# Fitting a nanobody to the strands and loop of a PglD N-terminal domain

A surface built from β-strands and an adjoining loop poses a double chemical problem. Its nonpolar side chains need partners of matching shape, while its charges and exposed backbone groups give up water only at a cost. The target here, a PglD N-terminal domain-containing protein from Thauera, presents such a surface to a 126-residue nanobody.

Target sequence: MRKIMLIGAGAGVSEEAVRAAFARIAPVEWVIIVRDGNPELPLILVAADVSHIGVYDVLVRADGLSLAGKRVRAHAVLR

Starting nanobody: QVQLVESGGGLVQAGDSLRLSCAASGRFSFITIIGWFRQALGKEREFVAVIFWDIGITYYTDSVKGRFTISRDNAKNTVYLQMNSLKPEDTAVYYCARADKLKSGKVRSKDNYDYWGQGTQVTVSS

Co-folded model of the target and the binder:
Amino acid sequence: MRKIMLIGAGAGVSEEAVRAAFARIAPVEWVIIVRDGNPELPLILVAADVSHIGVYDVLVRADGLSLAGKRVRAHAVLR
Amino acid sequence: QVQLVESGGGLVQAGDSLRLSCAASGRFSFITIIGWFRQALGKEREFVAVIFWDIGITYYTDSVKGRFTISRDNAKNTVYLQMNSLKPEDTAVYYCARADKLKSGKVRSKDNYDYWGQGTQVTVSS
Repeated sequence: MRKIMLIGAGAGVSEEAVRAAFARIAPVEWVIIVRDGNPELPLILVAADVSHIGVYDVLVRADGLSLAGKRVRAHAVLR
Repeated sequence: QVQLVESGGGLVQAGDSLRLSCAASGRFSFITIIGWFRQALGKEREFVAVIFWDIGITYYTDSVKGRFTISRDNAKNTVYLQMNSLKPEDTAVYYCARADKLKSGKVRSKDNYDYWGQGTQVTVSS
């Protein structure tokens, strides 16, 4: 399992929308959305199984995903 | 083990500035967050500020926005809280706190943080 952070999603982003979009890239174990920082700029943490394509390929595919009307940037959590 | 050592507290006048430091030991991860909490006499420990170590994203409680700045120095494994325009209401023991794993999306909650410093007293007189 690796953790990927997505930054730049729309404020109304739901856990279900994140799971649906990210599942096209890799199996998702869980999603945490940090809303109590800046509600207009939620932070999304995705725990995903990267064993099939590797963390770098997951990042490339996750970067620029559209979530709640905005495109995110993806960052690897390497531990 | 992770250790956090705060410094920089003291007695100052209203309107003065102080800079607190939190020297952190151990290995950091991408999702490591380090925050400052404060506890005034007779009150519960409350959130002040947090920084996501690697990406540099910061959040502040409303009462300190524009006056306090959290920052970090990667080379020294140190987090700073620059406190400007201090008010008597800022008087408290300030604690550094660290989490290497998020238990929830509530980064302002003290329950998300596993490691705590001993605290440093800040006293602001009028």

All structures and effects on binding described here are computed, and none is measured. Numbering is sequential along each chain and follows no antibody convention.

At the outset, the binder's CDR1 loop rests Phe30 and Ile31 against a patch that includes target Lys3, Met5, Leu45 and Val77. In CDR2, Phe52, Ile55, Ile57 and Tyr59 together cover target Met5, Ile7, Leu43, Gly37 and Asn38. CDR3 reaches target Leu45 and Val34 and hydrogen-bonds to the loop at Asp36.

Every change is made in the binder. Each trial is compared with the parent sequence, the best design so far, which is replaced only when a variant ranks higher.

## 1. p.Lys106Leu and p.Arg108Pro

Combining p.Lys106Leu and p.Arg108Pro in CDR3 is expected to reduce affinity greatly. The variant has no reliably predicted pose. In the parent, Lys106 only grazes target Asp36, but Arg108 hydrogen-bonds to Asp36 and Gly37. Proline has neither a backbone NH nor a polar side chain, making it the likelier cause, although the changes are not tested apart.

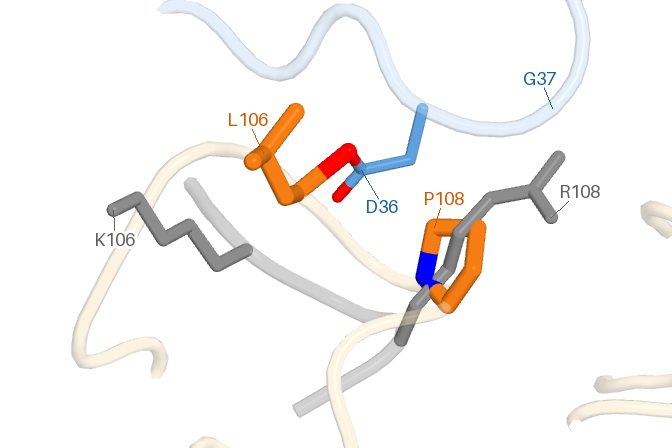
Changes p.Arg108Pro and p.Lys106Leu near target Asp36 and Gly37, with old side chains gray, new ones orange and target residues blue. Here and below, any dashes link polar atoms that lie close in one sampled model; the text counts only contacts that most of the models share.

## 2. p.Ile57Tyr and p.Tyr59Phe

With p.Ile57Tyr and p.Tyr59Phe in CDR2, the design ranks lower. Tyr57 keeps target Leu43 but loses Ile7, while Phe59 keeps Gly37 and Leu43 and trades Asn38 for Val34. Binder Phe52 also leaves target Met5. A bulkier ring at 57 or the missing hydroxyl at 59 could each unsettle the fit.

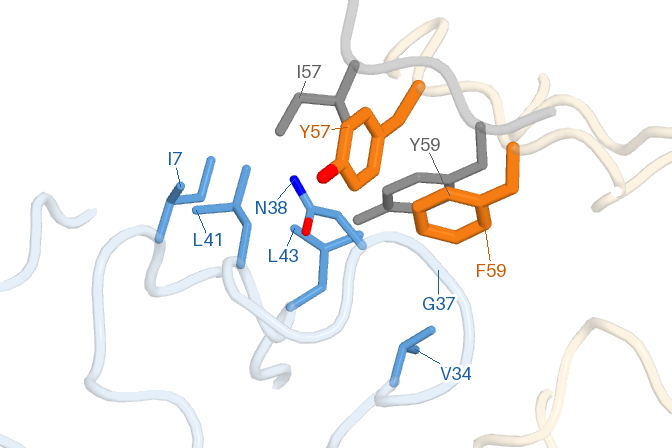
Changes p.Tyr59Phe and p.Ile57Tyr with target Ile7, Val34, Gly37, Asn38 and Leu43.

## 3. p.Lys103Arg and p.Val107Tyr

The variant carrying p.Lys103Arg and p.Val107Tyr in CDR3 is expected to be a much weaker binder. It cannot be placed on the target with confidence. Lys103 has no steady contact to lose, whereas Val107 sits against target Val34 and makes a backbone hydrogen bond to Asp36. Tyrosine may be too large to preserve that close approach.

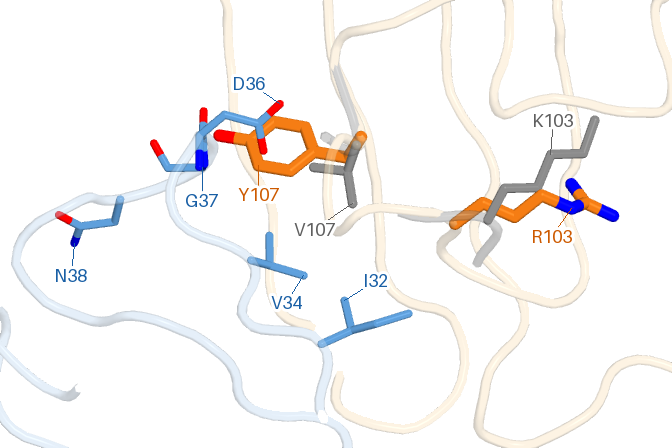
Changes p.Val107Tyr and p.Lys103Arg, overlaid on the parent's pose, near target Ile32, Val34 and Asp36.

## 4. p.Phe30Ile and p.Ile31Phe

Exchanging neighbouring CDR1 side chains, through p.Phe30Ile and p.Ile31Phe, is expected to enhance affinity. Ile30 retains the old ring's contacts with target Met5, His75, Ala76 and Val77, and adds Lys3. Phe31 keeps target Lys3 and Leu45, gives up Val77, and reaches Ile4, Met5 and Trp30.

Composition is unchanged, so the gain probably comes from shape, with the ring covering more strand surface from position 31. Both changes enter the parent sequence.

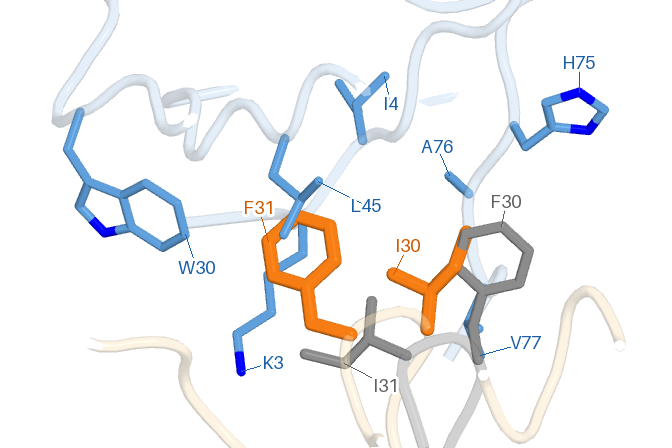
Changes p.Phe30Ile and p.Ile31Phe among target Lys3, Ile4, Trp30, Leu45, His75 and Val77.

## 5. p.Tyr59Glu

On its own, p.Tyr59Glu in CDR2 ranks far lower. No dependable pose emerges. Tyr59 lies against target Gly37, Asn38 and Leu43, and glutamate replaces its broad ring with a charge. Lost packing and the cost of desolvating a carboxylate beside leucine are plausible explanations.

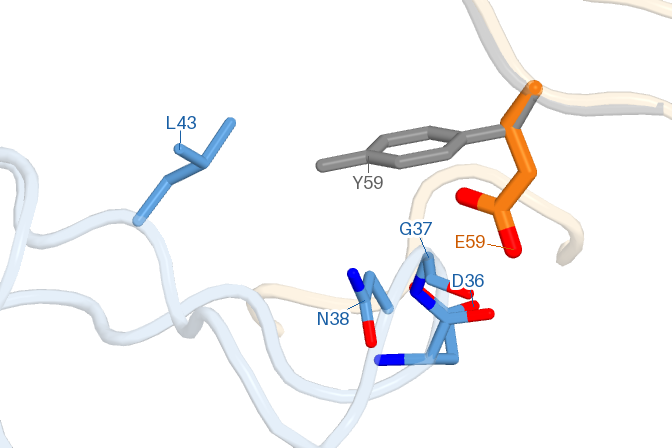
Change p.Tyr59Glu, overlaid on the parent's pose, with target Asp36, Gly37, Asn38 and Leu43.

## 6. p.Ser29Asn and p.Gly105Ile

Together, p.Ser29Asn in CDR1 and p.Gly105Ile in CDR3 are expected to reduce affinity sharply. The modelled placement becomes uncertain. In the parent, Ser29 brushes target Lys3 and Val77, and Gly105 skims the stretch from Ile32 to Asp36. Glycine may allow a closeness or backbone bend that isoleucine cannot, though a contribution from Asn29 is not excluded.

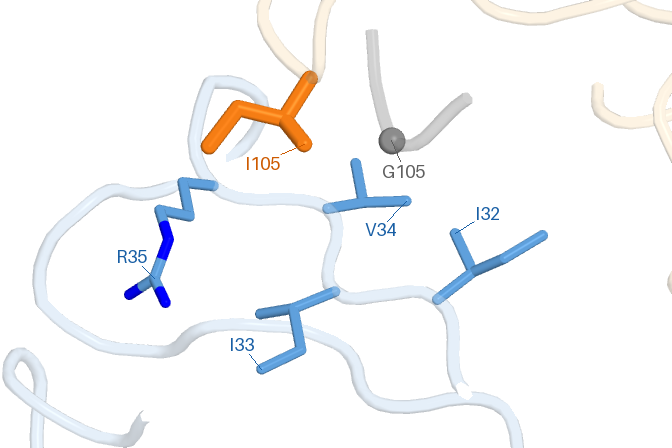
Change p.Gly105Ile beside target Ile32, Ile33, Val34 and Arg35.

## 7. p.Phe31Trp and p.Arg108Leu

Pairing p.Phe31Trp with p.Arg108Leu gives a design that ranks lower. Trp31 keeps target Lys3, Trp30 and Leu45 but loses Ile4 and Met5, and binder Ile30 loses Met5 and His75. Leu108 preserves packing and the backbone hydrogen bond with target Asp36, but lacks arginine's additional bonds to the backbone of Asp36 and Gly37. Either set of losses could matter.

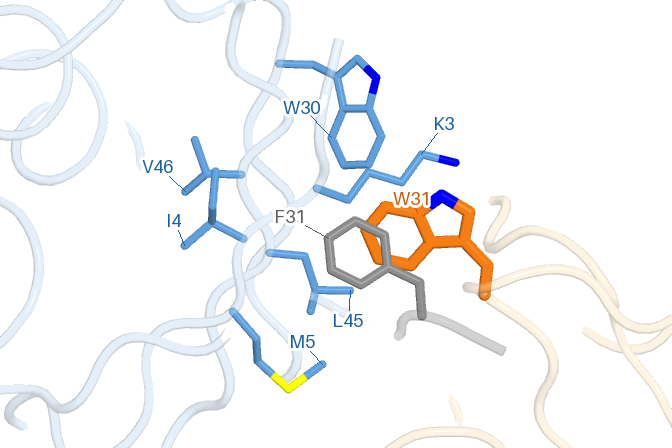
Change p.Phe31Trp with target Lys3, Ile4, Met5, Trp30 and Leu45.

## 8. p.Leu102Ile and p.Gly105Asp

The CDR3 changes p.Leu102Ile and p.Gly105Asp are expected to make a far weaker binder. Ile102 adds target Val34 to its Leu45 contact, and Asp105, like glycine, only skims the target. Elsewhere, binder Ile30 loses target Lys3 and Met5, and Phe31 loses Trp30. New contacts, of Phe31 with target Val77 and Ile57 with Ile7, do not compensate. Altering CDR3 appears to shift how CDR1 sits.

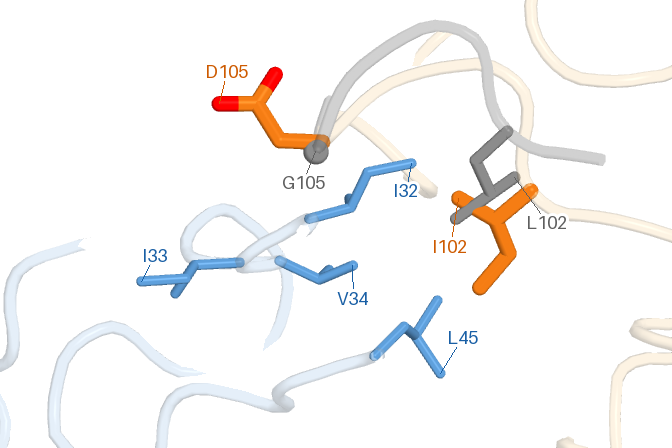
Changes p.Gly105Asp and p.Leu102Ile near target Ile32, Ile33, Val34 and Leu45.

## 9. p.Ile30Phe and p.Ile57Arg

When p.Ile30Phe in CDR1 accompanies p.Ile57Arg in CDR2, the design ranks much lower. Its pose is unresolved. Phenylalanine fits position 30 in the starting design, but now has Phe31 beside it and may crowd the patch around target Met5. Arginine, meanwhile, puts a charge where Ile57 meets nonpolar target Leu43. The trial cannot separate these effects.

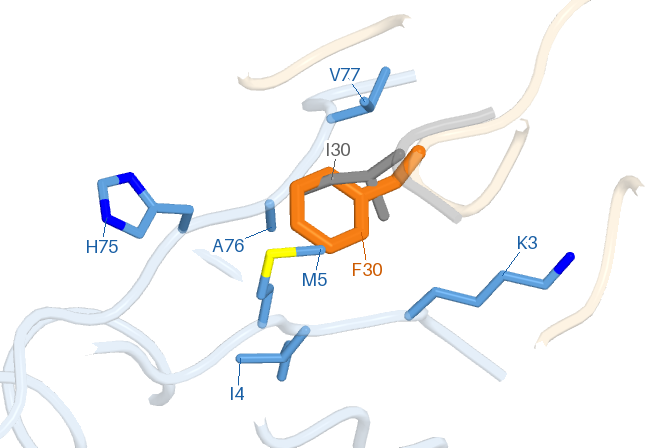
Change p.Ile30Phe, overlaid on the parent's pose, with target Lys3, Met5, His75, Ala76 and Val77.

## 10. p.Ser29Phe

The single CDR1 change p.Ser29Phe is expected to reduce affinity. Serine lightly touches target Lys3 and Val77, whereas phenylalanine finds no steady partner, and neighbouring Ile30 loses target Met5. The ring seems to disturb the loop without burying anything in return.

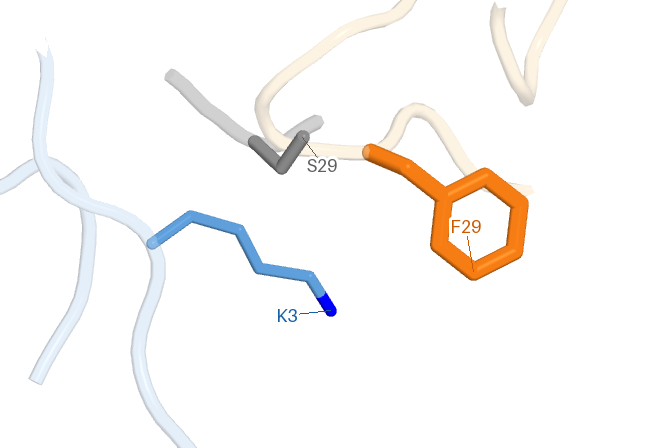
Change p.Ser29Phe near target Lys3.

## 11. p.Leu102Phe

Introducing p.Leu102Phe in CDR3 gives a variant that ranks far lower. Like leucine, the ring contacts target Leu45. However, binder Ile30 loses target Lys3 and Met5, and Phe31 trades Ile4 for Val77. Since Phe31 also rests on Leu45 in the parent, a different shape at 102 may displace CDR1, which would fit trial 8 as well.

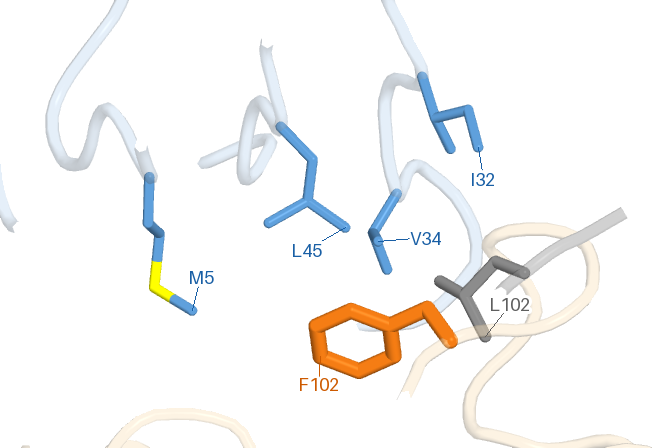
Change p.Leu102Phe with target Met5, Ile32, Val34 and Leu45.

## 12. p.Phe31Trp and p.Lys106Arg

A design with p.Phe31Trp and p.Lys106Arg is expected to be a weaker binder. Arg106 grazes target Asp36 much as lysine does. Trp31 holds target Lys3 and Trp30 but loses Ile4, Met5 and Leu45. Binder Ile30 and Phe52 both leave Met5, and Ile30 also leaves His75, while binder Asp54 gains target Val77. The resemblance to trial 7 suggests that tryptophan is too large here, although it is never tested alone.

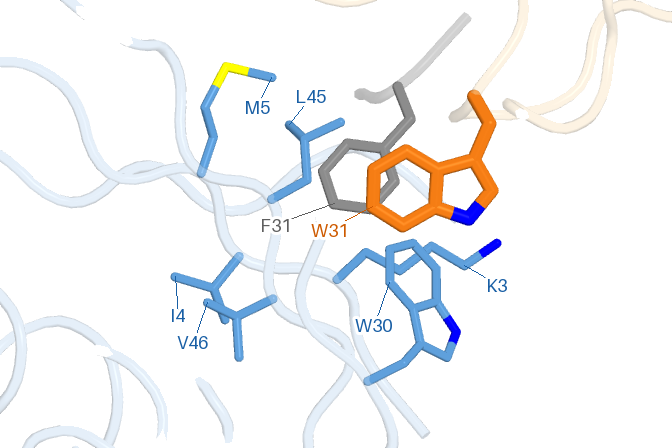
Change p.Phe31Trp among target Lys3, Ile4, Met5, Trp30 and Leu45.

## 13. p.Ser29Asp

With p.Ser29Asp alone, the design ranks higher. Serine's glancing contact gives way to a salt bridge with target Lys3. Binder Ile30 and Phe31 already lie against that lysine, so aspartate plausibly completes the arrangement by pairing with its charged tip. Neither asparagine nor phenylalanine offers such a charge. Asp29 joins the parent sequence.

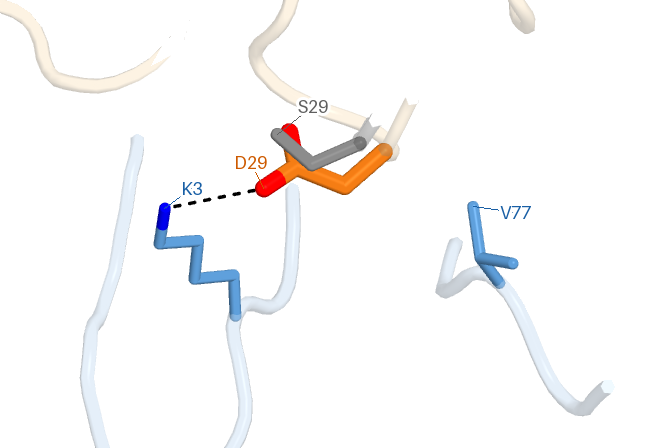
Change p.Ser29Asp with target Lys3 and Val77.

## 14. p.Phe31Tyr and p.Arg108Phe

Making p.Phe31Tyr and p.Arg108Phe together is expected to reduce affinity severely. The prediction settles on no trustworthy pose. Tyrosine brings a hydroxyl into the largely nonpolar patch of target Ile4, Met5, Trp30 and Leu45. Phenylalanine at 108 cannot reproduce arginine's side-chain hydrogen bonding to the target loop. Either could be responsible.

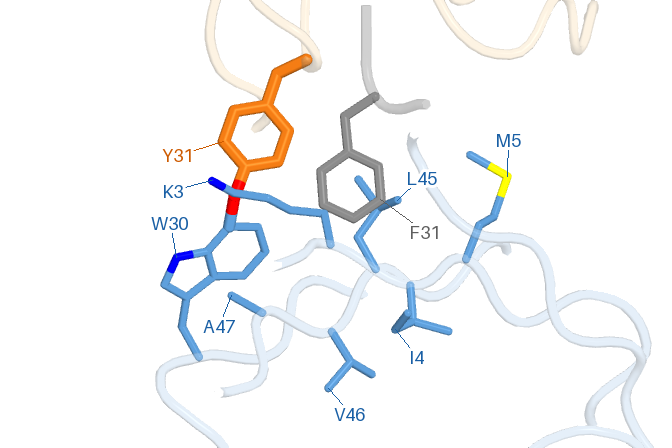
Change p.Phe31Tyr with target Lys3, Ile4, Met5, Trp30 and Leu45.

## 15. p.Asp54Glu and p.Gly105Ile

The combination of p.Asp54Glu in CDR2 and p.Gly105Ile in CDR3 ranks far lower. Its position on the target is uncertain. Asp54 has only a marginal contact with target Val77 in the parent. Every replacement of Gly105 so far accompanies a large drop, suggesting little room beside target Ile32 to Asp36, but each comes with a second change.

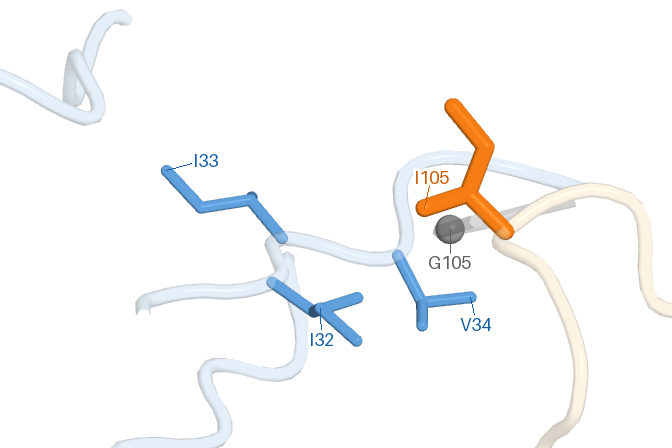
Change p.Gly105Ile alongside target Ile32, Ile33 and Val34.

## 16. p.Tyr59Asn and p.Ser109Lys

With p.Tyr59Asn in CDR2 and p.Ser109Lys in CDR3, the nanobody is expected to be a much weaker binder. No convincing pose is found. Ser109 is only loosely in touch with target Asp36, whereas Tyr59 spans Gly37, Asn38 and Leu43. Asparagine is neutral, so this result and trial 5 together suggest that the ring itself matters, though Lys109 may contribute.

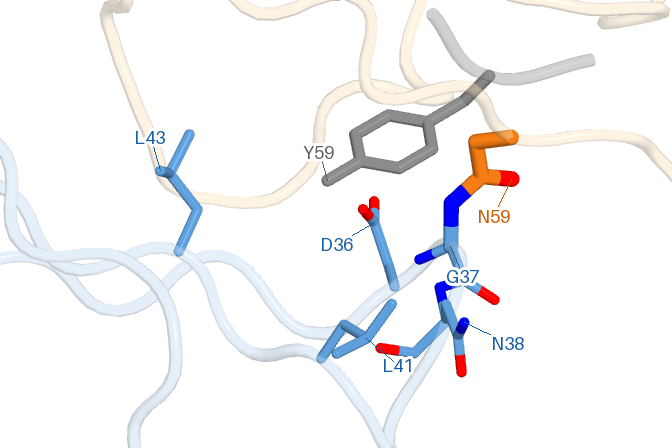
Change p.Tyr59Asn near target Asp36, Gly37, Asn38 and Leu43.

## 17. p.Lys103Pro and p.Asp114Gln

The CDR3 pair p.Lys103Pro and p.Asp114Gln is expected to enhance affinity. Position 103 just brushes target Ile32 before and after, and 114 has no steady contact in either form. Binder Lys106 now settles against target Asp36. Proline might stiffen the loop favorably, but the contacts do not establish which change helps or why. Both are carried into the parent sequence.

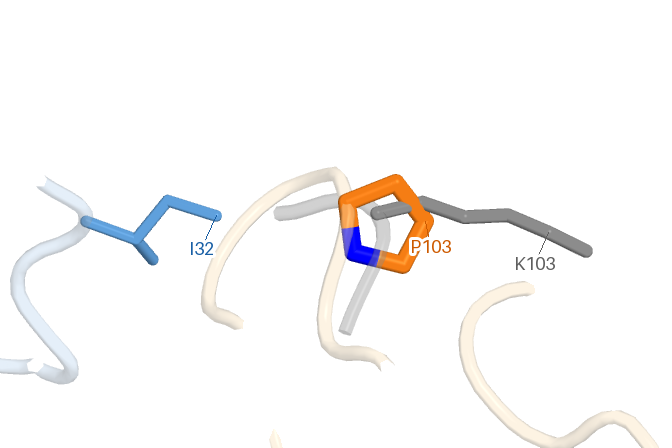
Change p.Lys103Pro beside target Ile32.

## 18. p.Ile55Val

After p.Ile55Val in CDR2, the design ranks about the same. Val55 keeps target Met5 and adds Ile7 and His75, while binder Ile57 also gains Ile7. Either branched side chain appears to suit this spot, and extra contacts need not improve predicted affinity. The parent keeps Ile55.

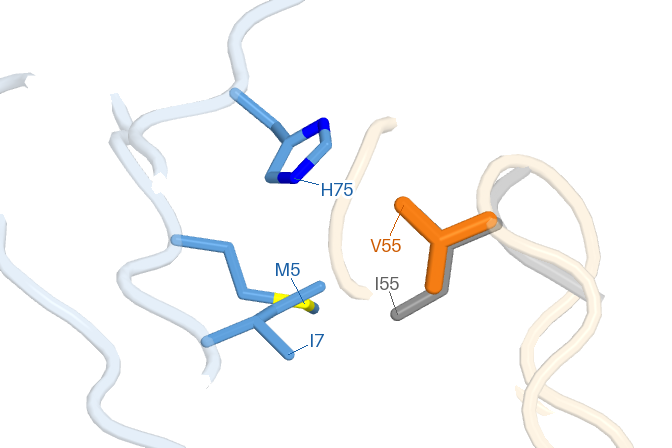
Change p.Ile55Val with target Met5, Ile7 and His75.

## 19. p.Ala99Pro and p.Val107Ile

The variant with p.Ala99Pro and p.Val107Ile in CDR3 ranks lower. Position 99 remains without steady contact, and Ile107 retains valine's packing with target Val34 and backbone hydrogen bond to Asp36. The losses lie elsewhere: binder Ile30 leaves target Val77, Leu102 leaves Leu45, and Lys106 leaves Asp36. Either a constrained loop base or extra bulk at 107 could reposition the binder.

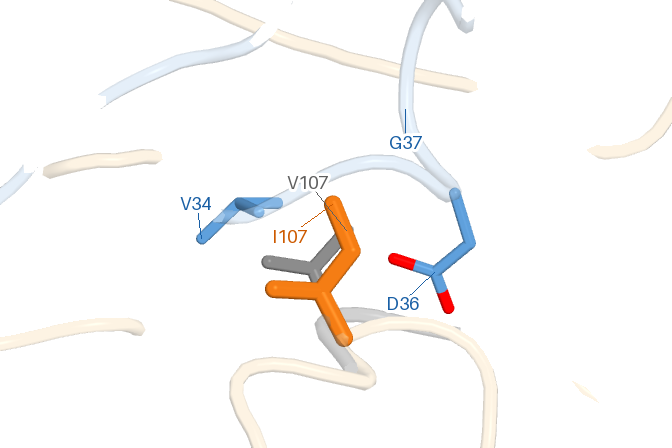
Change p.Val107Ile near target Val34, Asp36 and Gly37.

## The resulting design

The best design overall comes from trial 17 and carries p.Ser29Asp, p.Phe30Ile, p.Ile31Phe, p.Lys103Pro and p.Asp114Gln. It ranks far higher than the starting nanobody, and its interface is predicted with confidence.

Final sequence: QVQLVESGGGLVQAGDSLRLSCAASGRFDIFTIIGWFRQALGKEREFVAVIFWDIGITYYTDSVKGRFTISRDNAKNTVYLQMNSLKPEDTAVYYCARADKLPSGKVRSKDNYQYWGQGTQVTVSS

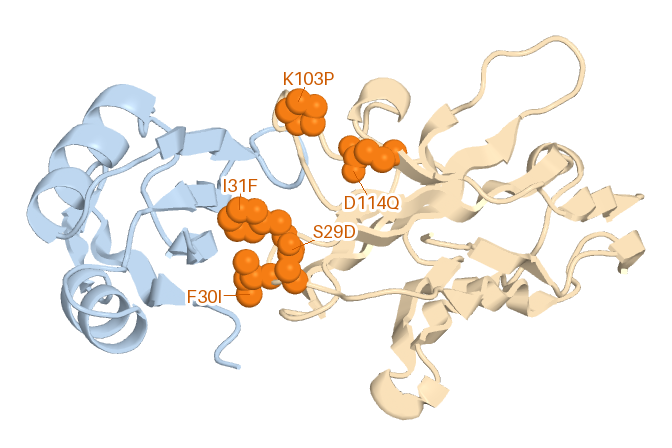
The whole final complex, with the target pale blue, the binder pale orange and side chains that differ from the start shown as orange spheres.

## What this target asks of a binder

On the strands, the predictions favor closely fitted nonpolar side chains. Binder Ile30 and Phe31 cover the patch around target Met5, while Asp29 supplies a negative partner for target Lys3. Phe52 and isoleucine or valine at 55 also meet Met5, Ile57 meets Leu43, and Leu102 meets Leu45. Position 59 appears to need a ring, with tyrosine the best supported.

Along the target's Val34 to Gly37 segment, the favored designs keep glycine at binder position 105, compact valine at 107 and hydrogen-bonding arginine at 108, with Lys106 against target Asp36. Pro103 and Gln114 are supported only as a pair.

The clearest changes to avoid are phenylalanine at 29 or 102 and glutamate at 59. Paired changes also argue, less firmly, against larger rings at 31, bulk or charge at 57, and replacing Gly105, Val107 or Arg108. Above all, the predictions favor preserving CDR1's seat on target Met5, since variants in which Ile30 loses that contact consistently rank lower.